The binder covers a mixed surface on an S-adenosyl-L-methionine methyltransferase: a helix at the amino terminus, a long loop near the carboxyl terminus, and several neighbouring arginines. The binder is an antibody Fv, made of a heavy and a light variable domain.

Target sequence: MITRLDLFIDRMVSQRACLDYAIAETAGMSGPVFELGLGNGRTYHHMKHNINGRDIYVFERAVASHPDSTPPEELTILGDVRETLPAAVERFGATASLIHADLGGHNRAKNDAFARLVSPLIEPLLAVGGMMVSSDRMYFDSLREMPLPPDAVEGRCFIYRRDA

Starting design: VH: QVQLVESGGGVVQPGRSLRLSCAASGFTVSDYNIHWVRQAPGKGLEWVALIKANGDNKYYADSVKGRFTISRDNSKNTVYLQVNTLRAEDTALYYCARTGYSPGGQRIYALPYWGQGTLVTVSS VL: QSVLTQPPSVSAAPGQMVTISCSGSSSIIEELDISWYQHLPGTAPKLLIYDNSKRPSGIPDRFSGSKSGTSVTLGITGLQTGDEADYYCGTALLRKKPGVFGGGTKLTVL

Modelled complex:
């Protein structure tokens, strides 16, 4: 019997495996990392302790994370991502080495609709060779969806790469 | 142009072994998850084995775990299913199948591509 | 591991509509995407629907999929005698398992 706890574990294991894979694949890059959605800060905390030499900018409406998972104010971009992502394109251009998104709630249809809305806003930020990791399926024009690392469960997390 | 061709089926006695092959053309076999699905006479479809892209992770249905082994030979662009210690209930038509991509480049985890199947008959 | 349940058979007249259900627990159906396959005797199974409601290229729009609560439904309109087949729902989105099919539904066109 597949339980709700099993599905939660699958999502967490997959998220960490995909982040670890993307961190390793982009380790030679110097561009910033973008964390879209902070929540309680678990994935931000993981990236902070596993990424060297790259700033991690956090996009969130309001910070309510645990103190050890709260980004510095200068690396926090507050507001609606529908507004802050276009502003980030003007500020950073296509320089991001890694973008992680965990923007959805519990409603899969709303999450999918939102993913369709923000995908064209995210895509211009990613550098050539850069990777994007998402808890939801994304809808990019030019990024290719990658096979997952061994520990990740299909459909629980998604990886994209910009090749050119 | 994507093609999967199964072979290696036949009539064998219980307890014997066979190696089933799934020869792939039109794609690189290691880039996709490759599945084996079988159908016993008068029964439904049963998912049997899976070898995942890029990680070589292998998974089995409980009914065949410990007896069947899936493997991949990238130099021959072929996936194998070694079926050992065969039982009468393993009599089935065995298909290999592949996942796909949508026109927009998203992965399809269902099975849009299938071979024709190879028949294994276990009889005494 | 029988997480997906289908009726054993359904029937309808040519030109009519039929639906085939695939059910499981609400947590499974809400979290896992379901696919549908048509299996005609003597041929390989054919993917009709993936991700609950999407049609691959070449599948006519008289085949449809929808998801509601604890079940996913395959709809077939304008029934033809050639639609007489076994229909399977399934999912490959399982941890450390190859996937699971429902028990199958035999469609008879009377």

All structures and outcomes here are computed rather than measured, so each statement about binding is a prediction drawn from a model of the interface. H: marks heavy-chain residues, L: marks light-chain residues, and target residues have no prefix. Numbering runs sequentially along each chain rather than following an antibody scheme.

At the start, the heavy chain lies along the long loop, where H:Asn33, H:Lys52, H:Arg107 and H:Tyr109 gather around Glu154. The light chain covers Ile2, Arg4, Leu7 and Asp10, and forms a salt bridge from L:Asp33 to Arg108. Each round is compared with the reference, the best design so far.

Q: What does H:p.Arg107Phe do in CDR-H3?

A: Predicted binding is about unchanged, and the reference stays. The arginine packs on Glu145 and forms a salt bridge with Glu154. Phenylalanine keeps the backbone hydrogen bonds to Arg137 and Glu145 and extends the packing to Met146 and Pro147, while H:Lys52 takes over the salt bridge. The charge at this position therefore seems dispensable.

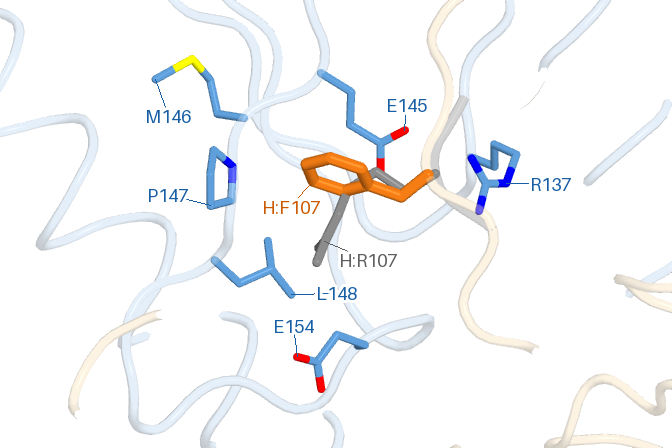
H:p.Arg107Phe near Glu145, Met146, Pro147 and Glu154, with the old side chain gray, the new one orange and target residues blue. Each close-up shows one of several predicted models, with close polar atoms joined by dashes; the description keeps to bonds found in a majority of the models.

Q: How do H:p.Gln106Asp in CDR-H3 and L:p.Asp33Glu in CDR-L1 fare together?

A: The pair is predicted to impair binding severely and is dropped. In the reference, H:Gln106 rests on Arg137 and Tyr139 and hydrogen-bonds to the Met138 backbone, while L:Asp33 pairs with Arg108. The variant has no reliable pose, so its contacts are unknown. Shortening one side chain and lengthening the other could each disturb the fit.

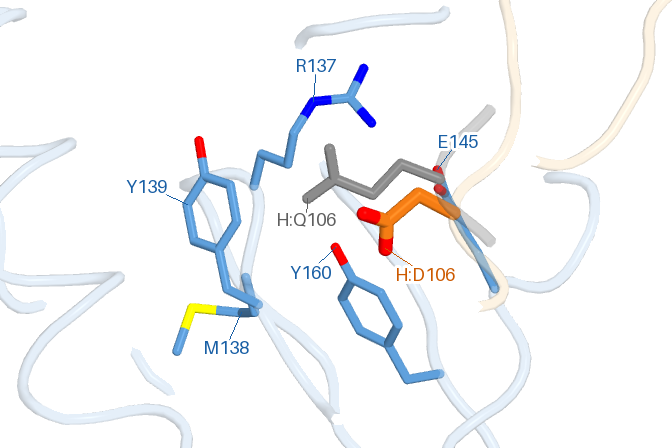
H:p.Gln106Asp beside Arg137, Met138 and Tyr139.

Q: What follows from H:p.Tyr101Leu in CDR-H3?

A: It outperforms the reference in silico and is carried forward. Tyrosine hydrogen-bonds to the Glu145 backbone, whereas leucine makes no lasting contact. H:Arg107 picks up a bond to that backbone, and the Glu154 salt bridge passes from it to H:Lys52. The benefit may be indirect, with a smaller residue letting its neighbours settle.

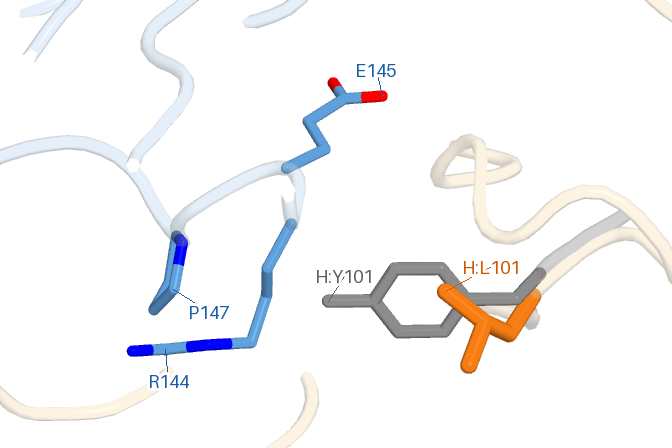
H:p.Tyr101Leu near Arg144, Glu145 and Pro147.

Q: What happens when CDR-H3 takes both H:p.Gly105Tyr and H:p.Tyr109Ser?

A: The combination is expected to reduce affinity sharply, so the reference stands. H:Gly105 only grazes Glu145, and H:Tyr109 lies against Glu154. The variant cannot be placed with confidence. Adding bulk at a glycine may distort the loop, and serine is probably too small to replace the ring, but the two effects cannot be separated.

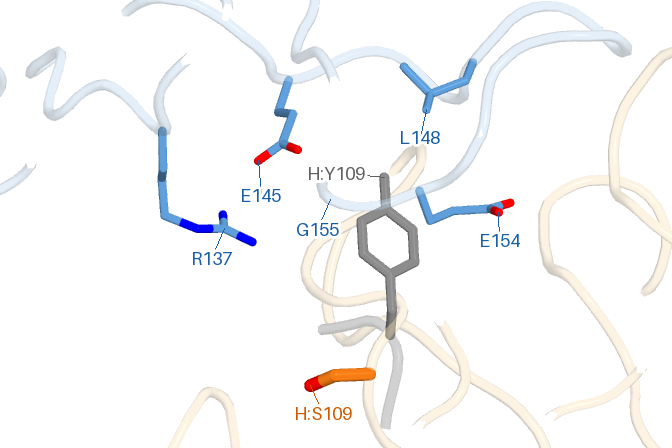
H:p.Tyr109Ser, laid onto the reference pose, near Glu145, Glu154 and Gly155.

Q: How does H:p.Lys52Arg in CDR-H2 compare?

A: It performs about equally in silico and is not adopted. Lysine bonds to the Ala152 backbone and pairs with Glu154. Arginine keeps both interactions and also reaches the backbones of Leu148 and Pro149, though L:Leu93 loses a hydrogen bond to Arg156. Either long, positive side chain appears to suit this acidic stretch.

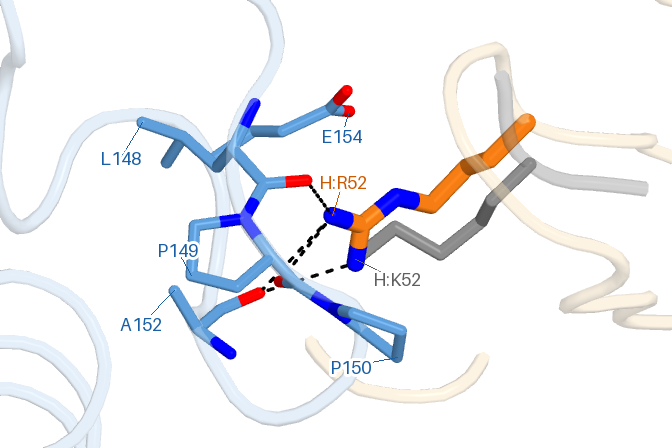
H:p.Lys52Arg among Leu148, Pro149, Ala152 and Glu154.

Q: What is the effect of H:p.Gln106Tyr in CDR-H3?

A: This replacement is predicted to impair binding and is set aside. Tyrosine keeps contact with Tyr139, adds Tyr160 and bonds to the Phe140 backbone, but gives up glutamine's contacts with Arg137 and Met138. The slimmer, more flexible amide may fit closer to this loop than a rigid ring can.

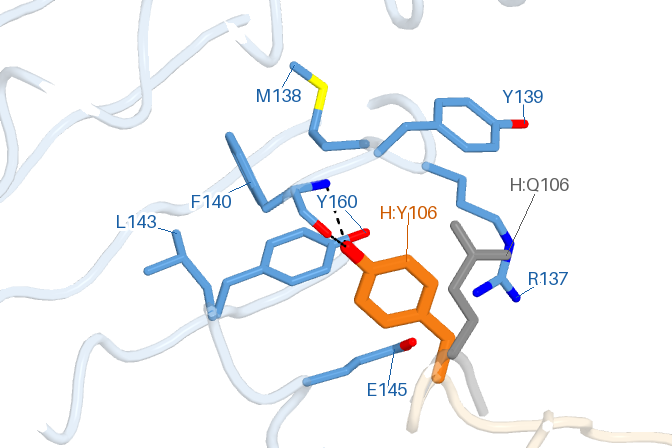
H:p.Gln106Tyr near Arg137, Met138, Tyr139, Phe140 and Tyr160.

Q: What comes of L:p.Leu94Gly in CDR-L3?

A: It is expected to enhance affinity and becomes the reference. Leucine leans on Ile2, while glycine merely brushes Asp10 and Val153. Nearby, L:Ile28 gains packing on Thr3 and Arg4, and L:Lys96 on Asp6, although H:Gln106 loses its contacts with Met138 and Tyr139. Removing the side chain may let the light chain sit better against the helix.

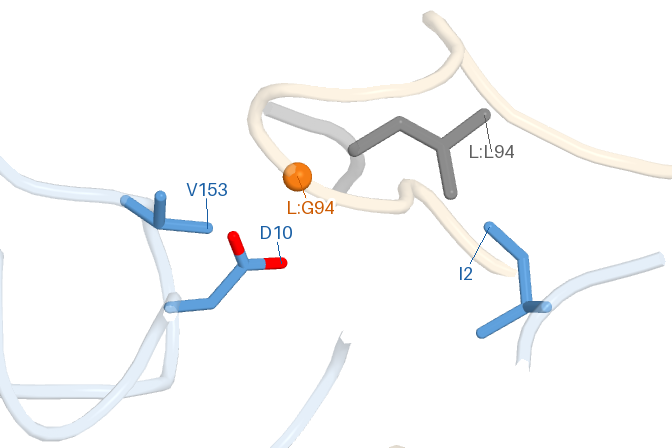
L:p.Leu94Gly near Ile2, Asp10 and Val153.

Q: How does L:p.Gly94Pro fare at the same position?

A: The variant underperforms in silico, and glycine stays. Proline touches more of the target, packing on Ile2, Leu7 and Asp10, but its neighbour L:Arg95 comes away from Val13 and Val153. Together with the leucine result, this suggests that room or backbone freedom matters more here than direct contact.

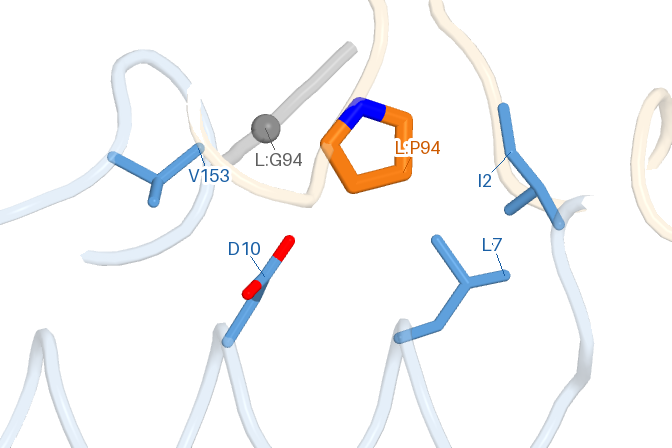
L:p.Gly94Pro beside Ile2, Leu7 and Asp10.

Q: What does H:p.Lys52His do in CDR-H2?

A: It is expected to reduce affinity and is not kept. Histidine hardly reaches Ala152, losing both lysine's hydrogen bond there and its salt bridge with Glu154. H:Asn57 also loses its bond to the Pro150 backbone. Being shorter and mostly uncharged, histidine is probably a poor partner for the glutamate.

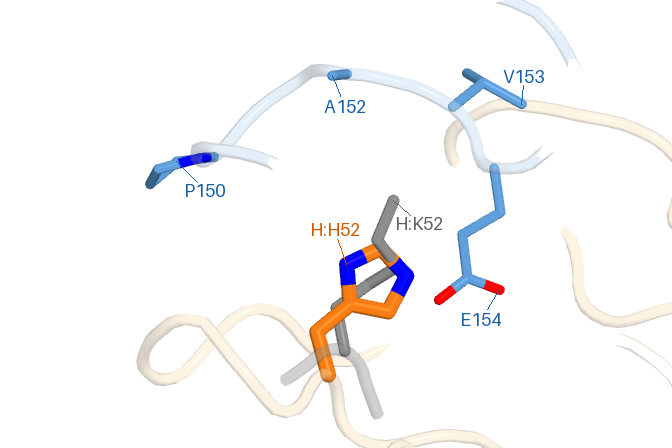
H:p.Lys52His near Pro150, Ala152 and Glu154.

Q: What results from pairing H:p.Arg107Lys in CDR-H3 with L:p.Ser27Thr in CDR-L1?

A: The pair underperforms by a wide margin in silico and is discarded. In the reference, H:Arg107 lies along Glu145, Met146 and Pro147, and L:Ser27 rests on Arg4. No trustworthy pose emerges for the variant. Lysine lacks arginine's flat end, and threonine adds a branch that could crowd the helix, but either might be responsible.

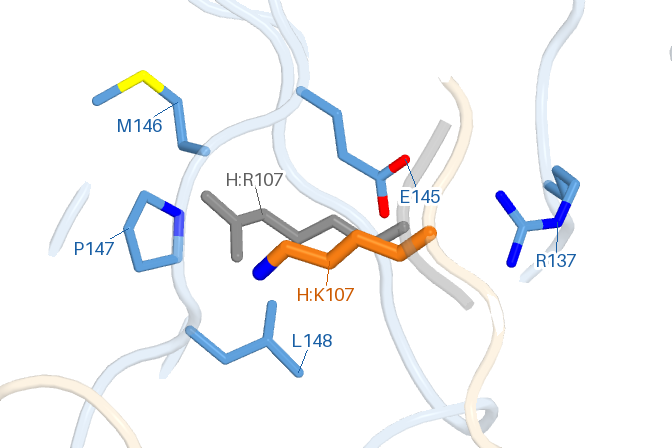
H:p.Arg107Lys beside Glu145, Met146 and Pro147.

Q: How do L:p.Gly94Leu and L:p.Lys97Asn act together in CDR-L3?

A: They are predicted to impair binding, leaving the reference in place. Leucine returns to Ile2, while asparagine loses the contact that lysine makes with that same residue. As with proline at L:94, L:Arg95 leaves Val13 and Val153. This agrees with a preference for glycine, though the asparagine may contribute too.

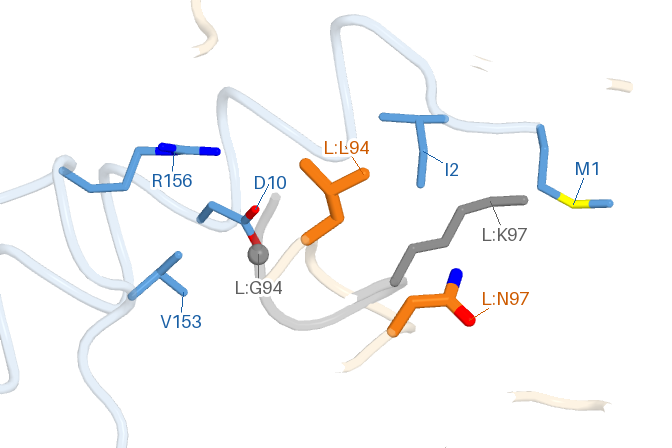
L:p.Gly94Leu and L:p.Lys97Asn near Met1, Ile2, Asp10 and Val153.

Q: What is the outcome of H:p.Lys52Asn in CDR-H2?

A: It is expected to reduce affinity greatly, and lysine is retained. Asparagine only skims Pro149, Pro150 and Asp151. The lysine's bonds to Ala152 and Glu154 disappear, as does the bond from H:Asn57 to Pro150. The residues tried here point to a need for both reach and positive charge.

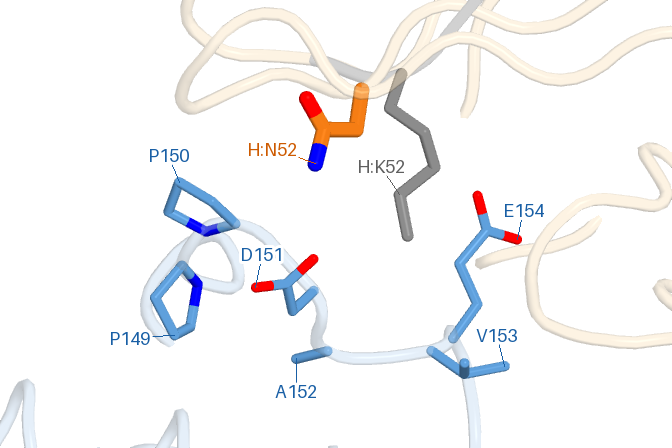
H:p.Lys52Asn near Pro149, Pro150, Asp151 and Glu154.

Q: What happens when H:p.Arg107Phe in CDR-H3 accompanies L:p.Leu93Pro in CDR-L3?

A: Together they are predicted to improve binding, and both enter the reference. Phenylalanine reproduces arginine's backbone bonds and its packing from Glu145 to Pro147. Proline gives up leucine's contact with Ile2 and just brushes Val153, while L:Val3 and L:Ile28 gain packing on Ile2. H:Gln106 regains its bond to Met138. Phenylalanine alone made little difference earlier, which hints that proline helps by shaping the loop, but that comparison used a different background.

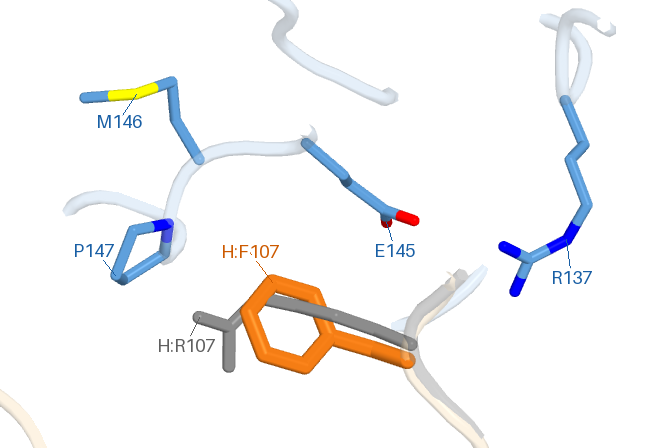
H:p.Arg107Phe alongside Arg137, Glu145, Met146 and Pro147.

Q: What does L:p.Ala92Ile bring to CDR-L3?

A: It underperforms in silico and is left behind. Alanine has no persistent target contact, and isoleucine makes only a glancing one with Arg156. L:Pro93 gains packing on Ile2 and L:Arg95 a salt bridge with Asp10, so the contacts do not explain the loss. The branched side chain may crowd the binder's own loop.

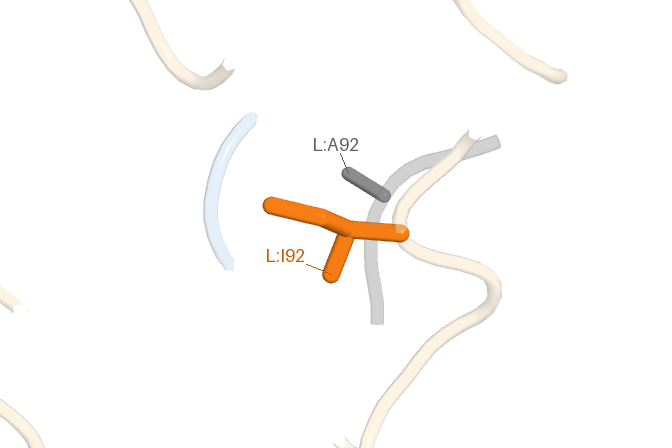
L:p.Ala92Ile, with no target residue close enough to be drawn.

Q: How does L:p.Lys96Arg in CDR-L3 compare?

A: The swap is expected to reduce affinity, so lysine remains. Both residues are positively charged, and neither holds a steady contact with the target in this background. The contacts offer no explanation.

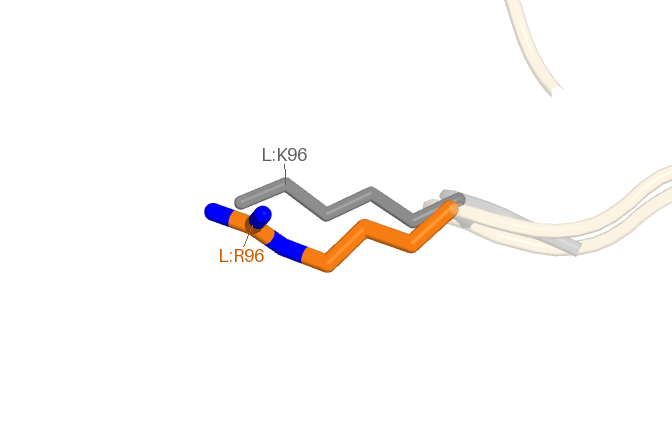
L:p.Lys96Arg, with no target residue within drawing range.

Q: What follows from H:p.Phe107Ser in CDR-H3?

A: It is predicted to impair binding, and phenylalanine is kept. Serine preserves the backbone bonds to Arg137 and Glu145 and adds a hydrogen bond to Glu145, but loses the packing from Glu145 to Pro147. Since arginine and phenylalanine both cover that stretch, a broad side chain seems worth more than one added polar bond.

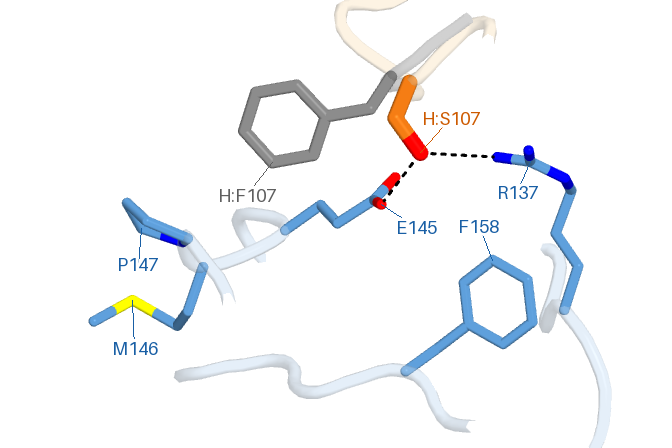
H:p.Phe107Ser near Glu145, Met146 and Pro147.

The best design overall carries H:p.Tyr101Leu, H:p.Arg107Phe, L:p.Leu93Pro and L:p.Leu94Gly. It far outperforms the starting design in silico, and its interface is modelled with confidence.

Final design: VH: QVQLVESGGGVVQPGRSLRLSCAASGFTVSDYNIHWVRQAPGKGLEWVALIKANGDNKYYADSVKGRFTISRDNSKNTVYLQVNTLRAEDTALYYCARTGLSPGGQFIYALPYWGQGTLVTVSS VL: QSVLTQPPSVSAAPGQMVTISCSGSSSIIEELDISWYQHLPGTAPKLLIYDNSKRPSGIPDRFSGSKSGTSVTLGITGLQTGDEADYYCGTAPGRKKPGVFGGGTKLTVL

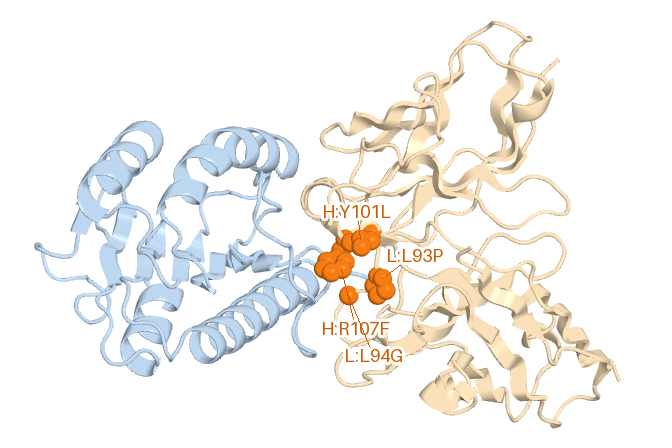
The whole final complex, with the target pale blue, the binder pale orange and side chains that differ from the start shown as orange spheres.

On the target's long loop, the predictions favor a long, positive residue at H:52, lysine or arginine, that reaches both Glu154 and the Ala152 backbone. H:Asn33 and H:Tyr109 also engage Glu154, while H:Asn54 and H:Asn57 bond to the loop's backbone. H:107 is best served by a large side chain with a flat face, phenylalanine or arginine, lying along Glu145 to Pro147. Glutamine is preferred to tyrosine at H:106, and leucine to tyrosine at H:101.

At the amino-terminal helix, the predictions favor a compact CDR-L3, with alanine at L:92, glycine at L:94 and, alongside H:Phe107, proline at L:93. Packing there comes from L:Val3, L:Ser27, L:Ile28 and L:Arg95. The acidic L:Asp33 and L:Asp51 pair with Arg108 and Arg137, although neither is tested alone.

The models disfavor short, uncharged residues at H:52, serine at H:107, added bulk at L:92 or L:94, and arginine at L:96. The pairs that leave no dependable pose also call for caution, though no single replacement in them can be blamed. On this surface, a residue that touches less of the target can still give better predicted binding, apparently by letting its neighbours fit.